User: The target is pyrimidine/purine nucleoside phosphorylase from bacteria.

Target sequence: MAERIQGVDVAMLGNIYLDGKVQSRSVFFADGSRKTLGVMLPGEYFFDVGDREVMEITAGAFEVQLPGETAWKPFPAGTSFELPPNTKYGIRCAEISQYLCSYYK

Starting nanobody, numbered sequentially along its chain: DVQLVESGGGLVQPGGSLRLSCAASGRTSRINVMGWFRQAPGKEREFVVAIDRDGSTKDAVSLEGRFTISRDNAKNTVYLQINSLRPEDTAVYYCASDPNVDEGAYYSRQLWDYWGQGTLVTVSS

Computed backbone of the complex, before any changes:
């Protein structure tokens, strides 16, 4: 994982969810694509997926209940997973953890 | 705090069109993203379409562009135009608003702060 994303616009307003337990910052690339840099406090969360996503874990570690699965699979920093469009997933962490989410139409 | 009131629901025939309205009032600083969800009988509330304060829109991929949102910021009102109505569009349609939700989070209904009471749309022959 690169230490920096270069040449992007950064949204001034952060995305604050669940009383601050999940936070992210949107970044916009010249080609019009968007990614979010996120932080999750310790907890267990369930989200709905619209467009296909790729989650790259940048710090800490997550366990993920992938769409259609009942088991929680580990994803430490340096790993990634894909979320198909129009699905649901669970994600949890025992320590503050971070990710980069990419969205694909 | 923020109050959302939907109107315009009713009974329509398949192939018809309907326009819903949602007027927002209260704390203007918390009225940033506005959008629509729907809940069909026996189903979960699902994302339909949203528009931010700048006019950027996102609709659910499965709806094939039949749902168009527009916004009048001076009136704090959004409109949902539904075209080519099908029986599966029968649902209670809910207006929602949030100061912080990002496009990637629009689908997660639990991440939206404010909700209207809903307006029923029935599509039947």
């Amino acid at each position: 994982m690169a230490e920096r994303i270069q040449g992007v616009d950064v949204a001034m307003l952060g995305n604050i969810y669940l009383d601050g337990k999940v936070q992210s910052r949107s970044v916009f690339f010249a080609d019009g694509s968007r990614k979010t840099l996120g932080v999750m406090l310790p907890g267990e969360y369930f989200f709905d997926v619209g467009d296909r996503e790729v989650m790259e874990i940048t710090a800490g570690a997550f366990e993920v209940q992938l769409p259609g699965e009942t088991a929680w699979k580990p994803f430490p920093a340096g790993t990634s997973f894909e979320l198909p469009p129009n699905t649901k997933y669970g994600i949890r962490c025992a320590e503050i953890s971070q990710y980069l989410c990419s969205y694909y139409k | 705090d923020v109050q959302l009131v939907e109107s315009g629901g009713g009974l329509v025939q398949p192939g018809g069109s309907l326009r819903l309205s949602c007027a927002a009032s209260g704390r203007t600083s918390r009225i940033n993203v506005m959008g629509w969800f729907r809940q069909a009988p026996g189903k979960e509330r699902e994302f339909v379409v949203a528009i931010d304060r700048d006019g950027s829109t996102k609709d659910a991929v499965s709806l094939e562009g039949r749902f168009t949102i527009s916004r009048d910021n001076a009136k704090n009102t959004v409109y949902l135009q539904i075209n080519s109505l099908r029986p599966e569009d029968t649902a209670v349609y809910y207006c929602a608003s949030d100061p912080n939700v990002d496009e990637g989070a629009y689908y997660s209904r639990q991440l939206w702060d404010y909700w209207g009471q809903g307006t029923l749309v029935t599509v039947s022959s």

Reply: The structures and changes in binding discussed here are all computed predictions, unconfirmed by measurement.

User: Does G104R, in the binder's CDR3 loop, improve affinity over the starting design?

Reply: No, predicted affinity is far poorer. The glycine only grazes the target's R34, E53 and Y103, and with arginine no reliable pose emerges. A long, positive side chain may fit badly beside R34. The starting design stays.

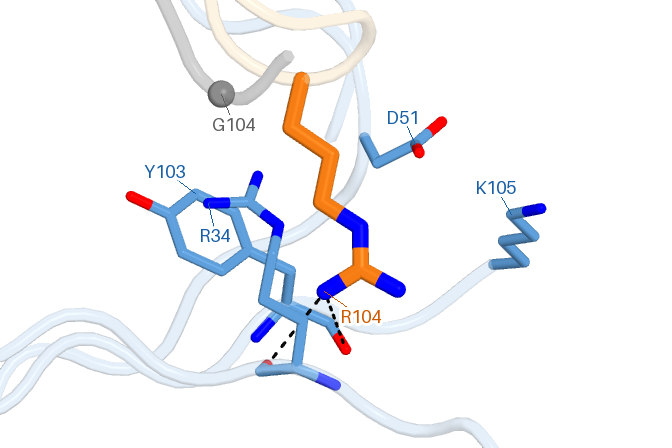
G104R with target residues R34, D51, Y103 and K105, showing the old side chain in gray, the new in orange and the target in blue. Dashes in these pictures mark polar contacts in a single prediction; the text counts only contacts that most of the models share.

User: Does V101L, also in CDR3, reduce affinity?

Reply: No, predicted affinity rises sharply. Both side chains rest against the target's Y17, and the binder's D102 gains contact with target T36. Leucine's longer reach probably covers the aromatic ring better. This becomes the best design so far.

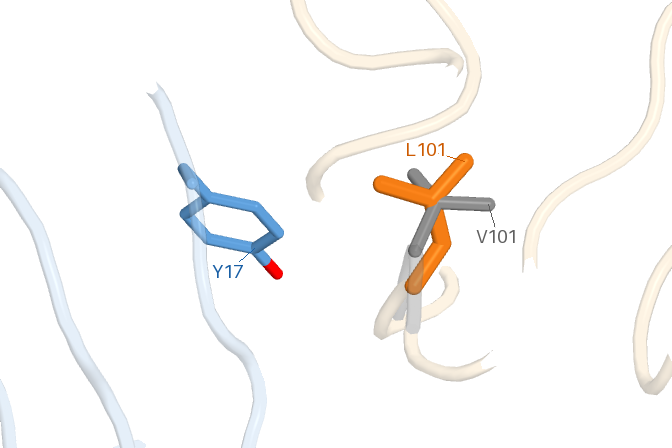
V101L beside target residue Y17.

User: Would Q110K be preferred over that design?

Reply: No, the predictions strongly favor keeping glutamine. It hydrogen bonds to the backbone of target F46, whereas lysine finds no stable partner. The binder's D102 also loses its backbone hydrogen bond to target Y17.

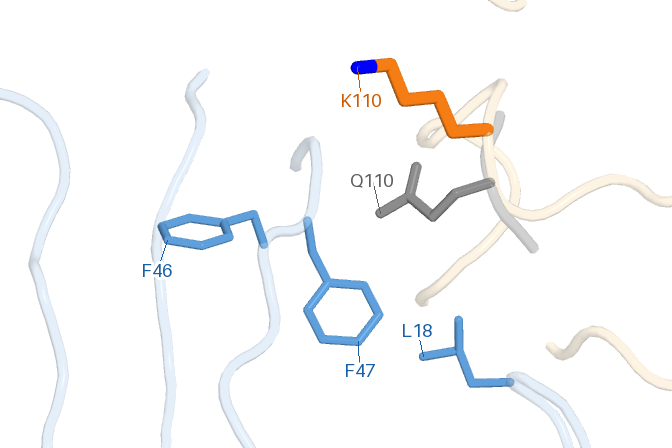
Q110K with target residues L18, F46 and F47.

User: Does A105G strengthen or weaken the complex?

Reply: It weakens the modelled complex greatly. Alanine packs against target Y17, while glycine makes a backbone hydrogen bond to it instead. The binder's D102 rearranges its hydrogen bonds and leaves target T36. Losing the methyl group probably costs packing and loosens the loop, so alanine stays.

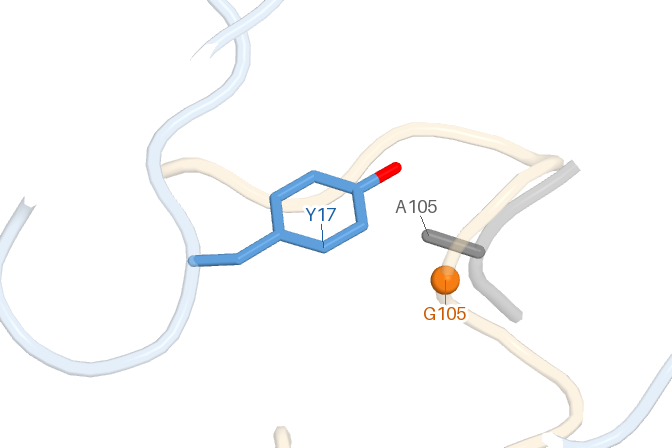
A105G beside target residue Y17.

User: Is the Q110L version a better binder than the best design so far?

Reply: No, it is predicted to be much poorer, with no dependable pose. Leucine's side chain cannot replace glutamine's hydrogen bond to the target's F46 backbone. Together with the lysine result, this suggests the amide matters.

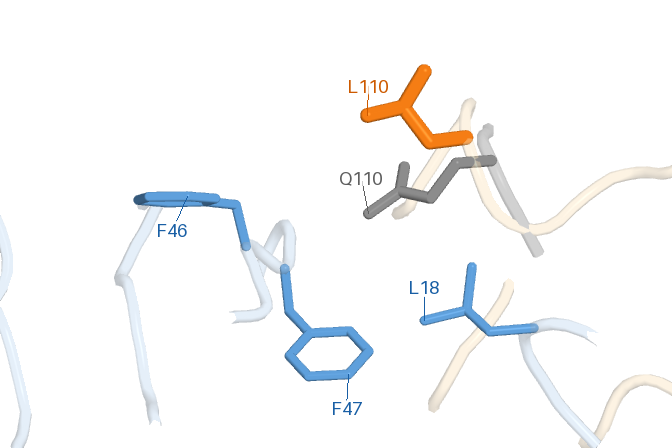
Q110L with target residues L18, F46 and F47.

User: Following G104Q, how does the binder compare?

Reply: It is predicted to bind worse. Where glycine makes only glancing contact, glutamine hydrogen bonds to target Y17 and R34 and lies against target Y103. But the binder's D102 loses its hydrogen bond to target S26, its backbone bond to Y17 and its contact with T36, despite gaining a different bond to Y17. The new contacts seem to come at a neighbor's expense, and glycine stays.

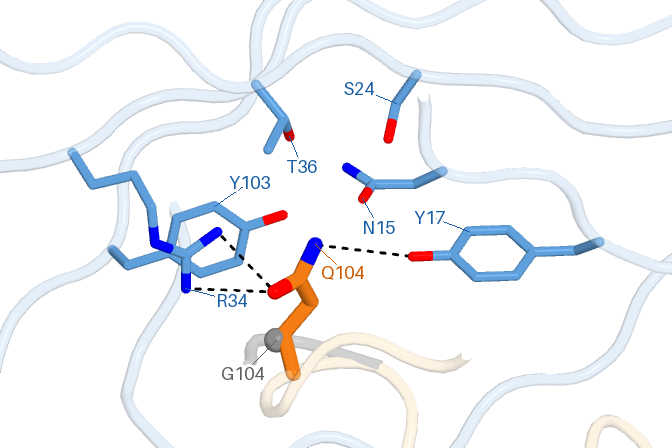
G104Q with target residues N15, Y17, S24, R34, T36 and Y103.

User: Does A105V give better affinity than the best design so far?

Reply: No, predicted affinity is poorer. Valine packs against target Y17 just as alanine does, so the contacts don't explain the drop. With glycine also worse, a single methyl group may be the best fit.

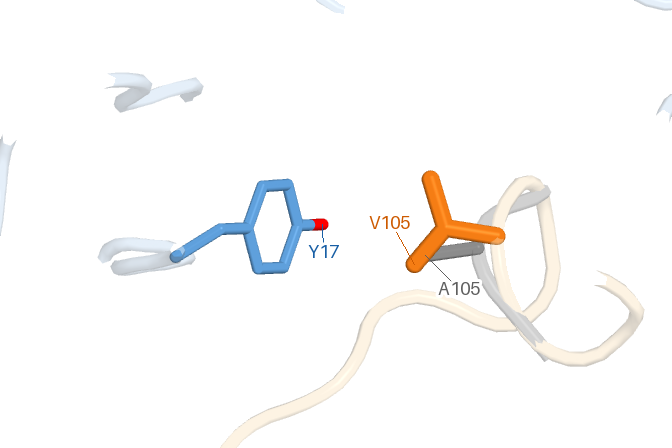
A105V beside target residue Y17.

User: Does L111T reduce affinity?

Reply: Yes, predicted affinity falls steeply. This CDR3 leucine sits against the target's Y17, L18 and F47, and threonine no longer reaches L18. The binder's Y107 loses target V49, while D102 leaves T36 and shifts its backbone bond from Y17 to N15. A short, polar side chain probably fills this hydrophobic patch poorly.

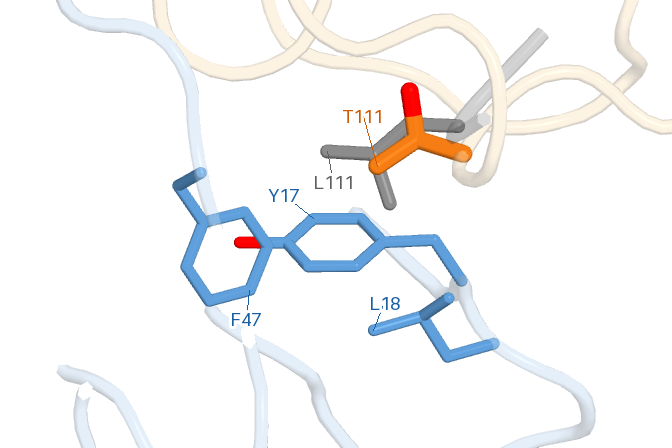
L111T with target residues Y17, L18 and F47.

User: Would S108T be preferred for engaging the target?

Reply: No, the serine version is expected to bind better. Threonine keeps serine's hydrogen bond to the backbone of target D48 and adds contact with F47. However, the binder's R109 loses its salt bridge to D48, and D102 loses T36 and its backbone bond to Y17. The extra methyl may nudge the loop out of place.

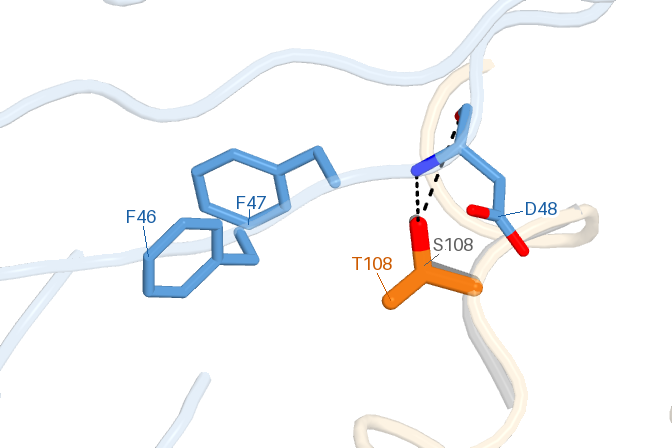
S108T with target residues F46, F47 and D48.

User: Does P99R strengthen or weaken the complex?

Reply: It strengthens the modelled complex. Proline and arginine both merely brush target L13, but the binder's D102 gains a backbone hydrogen bond to target N15. The benefit may be indirect, through CDR3's shape or charge. The design with V101L and P99R is now the best so far.

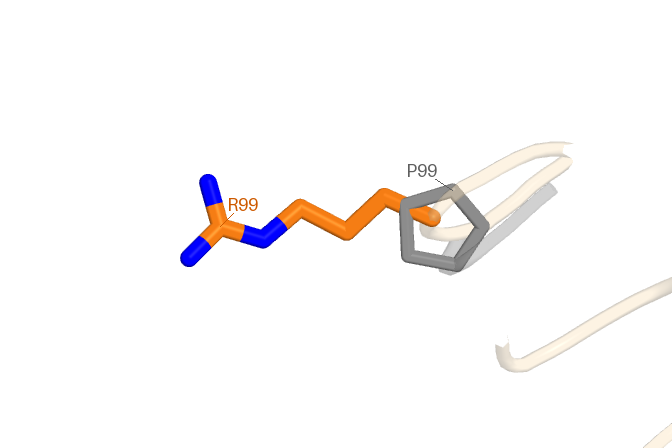
P99R, with no target residue close enough to be drawn.

User: Is the R99E version a better binder than that?

Reply: No, it is predicted to be poorer. Glutamate also hardly touches target L13. The binder's N100 loses hydrogen bonds to target G14 and N15, and D102 loses its backbone bond to N15, though both still pack against N15. Another negative charge near the binder's D102 and E103 may unsettle the loop. Arginine stays.

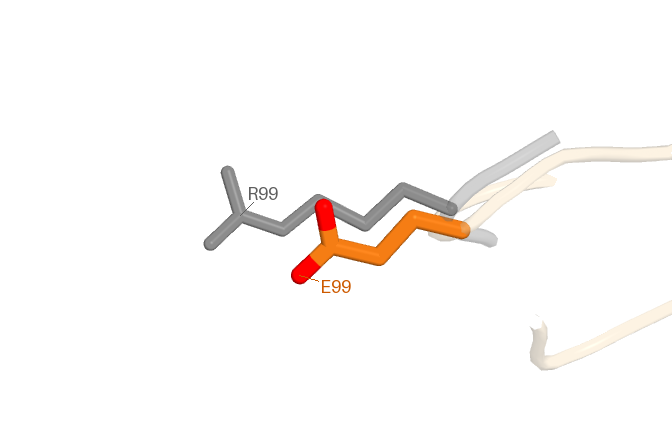
R99E, with no target residue close enough to be drawn.

User: After G104S, how does binding compare with the best design so far?

Reply: It is predicted to be far worse. Serine turns glycine's faint contacts into hydrogen bonds with target R34 and Y103, yet the binder's N100 loses its hold on target L13, G14 and N15. Since small and large replacements both fare worse, the loop may need a backbone shape that glycine adopts most easily.

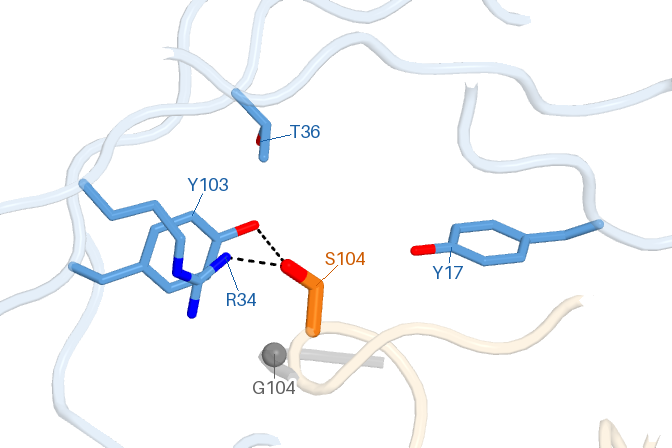
G104S with target residues Y17, R34, T36 and Y103.

User: Does Y107S improve affinity?

Reply: No, computed affinity is much poorer. The CDR3 tyrosine lies across target D48 and G50, while serine reaches only D48. The binder's D102 also loses T36 and its backbone bond to N15. The broad ring probably covers this stretch of the target in a way serine cannot.

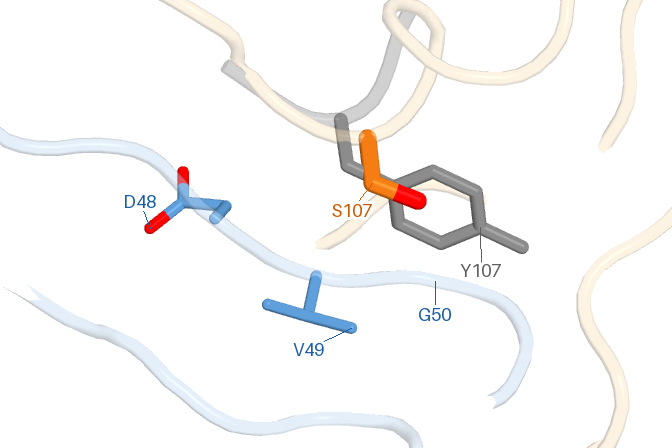
Y107S with target residues D48, V49 and G50.

User: Does Y107I reduce affinity?

Reply: Yes, predicted affinity drops heavily, and the model finds no convincing pose. Hydrophobic character alone seems insufficient: branched isoleucine may not lie over target D48 and G50 as a flat ring does. Tyrosine stays.

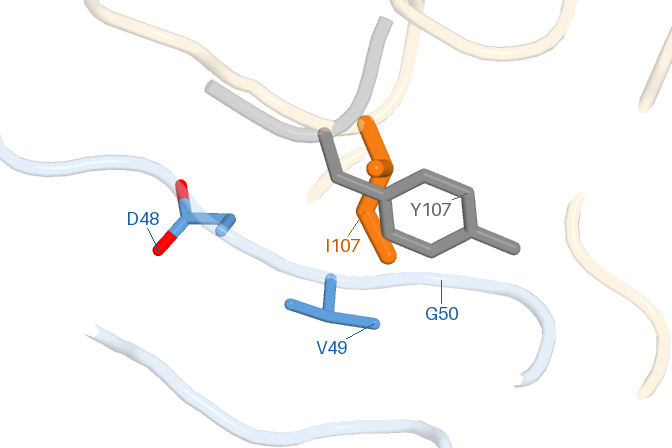
Y107I with target residues D48, V49 and G50.

User: Would D102F be preferred over the best design so far?

Reply: No, the predictions favor aspartate by a wide margin. It forms a salt bridge with target R34, a hydrogen bond to S26 and backbone bonds to N15 and Y17. Phenylalanine only packs against target N15, R34, T36 and Y103, and the binder's N100 loses its bond to N15. Bulk apparently cannot replace this polar network.

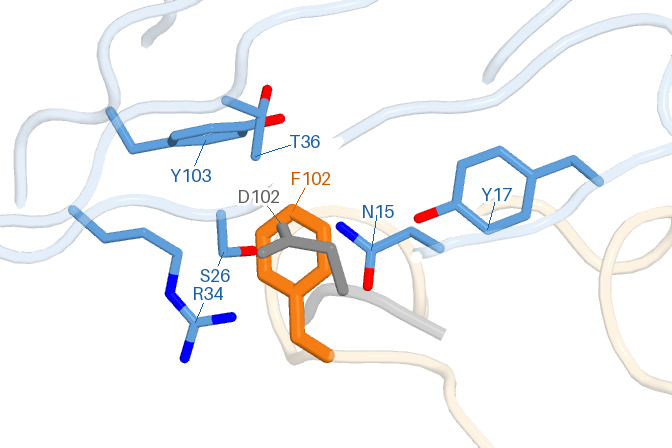
D102F with target residues N15, Y17, S26, R34, T36 and Y103.

User: With R99 now in place, does Q110K strengthen or weaken the complex?

Reply: It again weakens the predicted complex greatly. The bond to target F46's backbone disappears, and lysine has no lasting contact. This time the binder's N100 also lets go of target L13, G14 and N15, suggesting that glutamine helps seat the whole loop.

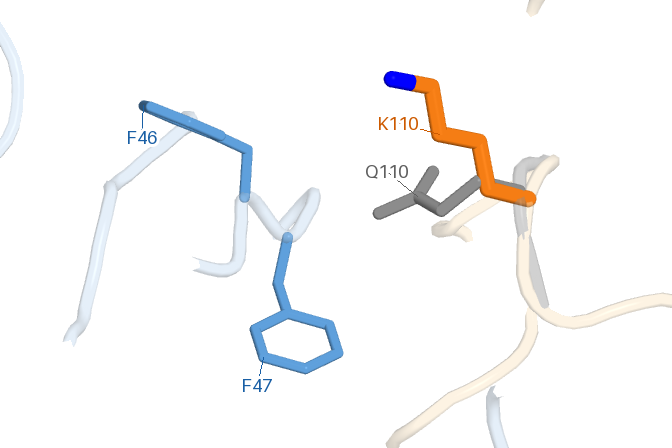
Q110K with target residues F46 and F47.

User: Is the S108F version a better binder?

Reply: No, it is predicted to be far poorer and yields no trustworthy pose. Phenylalanine lacks the hydroxyl that bonds to target D48's backbone. As even threonine fares worse than serine, space here is probably tight.

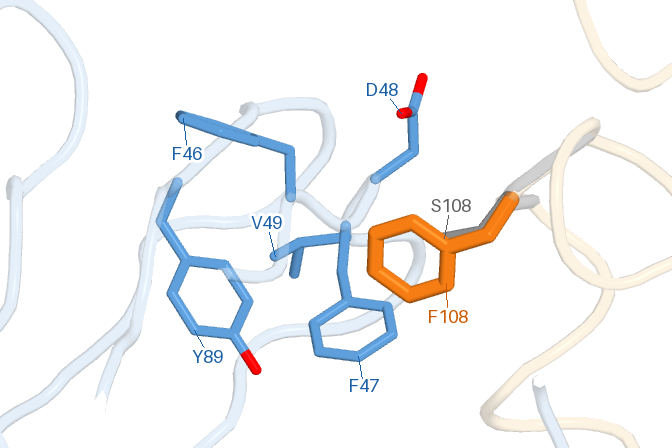
S108F laid onto the earlier design's pose, with target residues F46, F47, D48, V49 and Y89.

User: Following N100M, how does the binder compare with the best design so far?

Reply: It is expected to bind worse. Asparagine touches target L13 and hydrogen bonds to N15 and the G14 backbone. Methionine instead packs against target I16 and pairs with it backbone to backbone, while the binder's D102 loses T36 and both backbone bonds. The amide seems to keep this part of CDR3 aligned, so asparagine stays.

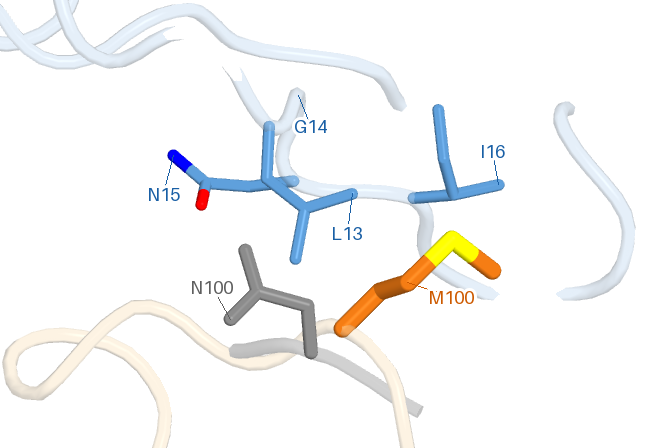
N100M with target residues L13, G14, N15 and I16.

User: Which design is best overall?

Reply: The one carrying V101L and P99R. It is predicted to bind far better than the start, with a confidently modelled interface.

Final sequence: DVQLVESGGGLVQPGGSLRLSCAASGRTSRINVMGWFRQAPGKEREFVVAIDRDGSTKDAVSLEGRFTISRDNAKNTVYLQINSLRPEDTAVYYCASDRNLDEGAYYSRQLWDYWGQGTLVTVSS

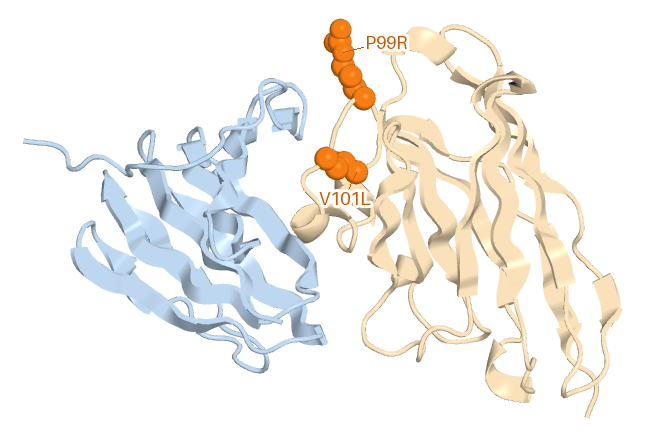
The final complex, with the target pale blue, the binder pale orange and the side chains that differ from the start as orange spheres.

User: What does this target want from a binder?

Reply: The predictions favor a closely fitted CDR3. Around target Y17, they favor leucine at binder position 101, alanine at 105 and leucine at 111, which also reaches target L18 and F47. Tyrosine at 107 covers target D48 and G50.

The favored polar anchors are the binder's N100 for target G14 and N15, D102 for R34 and S26, S108 for the D48 backbone and Q110 for the F46 backbone. Arginine is preferred at 99, probably for indirect reasons. Outside CDR3, the binder's E44 and K58 form modelled salt bridges with target K88 and D51, though no round tests them.

The predictions argue against replacing the binder's G104, enlarging S108, resizing A105, shrinking L111, removing the ring at 107 or trading polar anchors for hydrophobic groups. An added contact tends not to pay when it disturbs the hydrogen bonds of N100 or D102.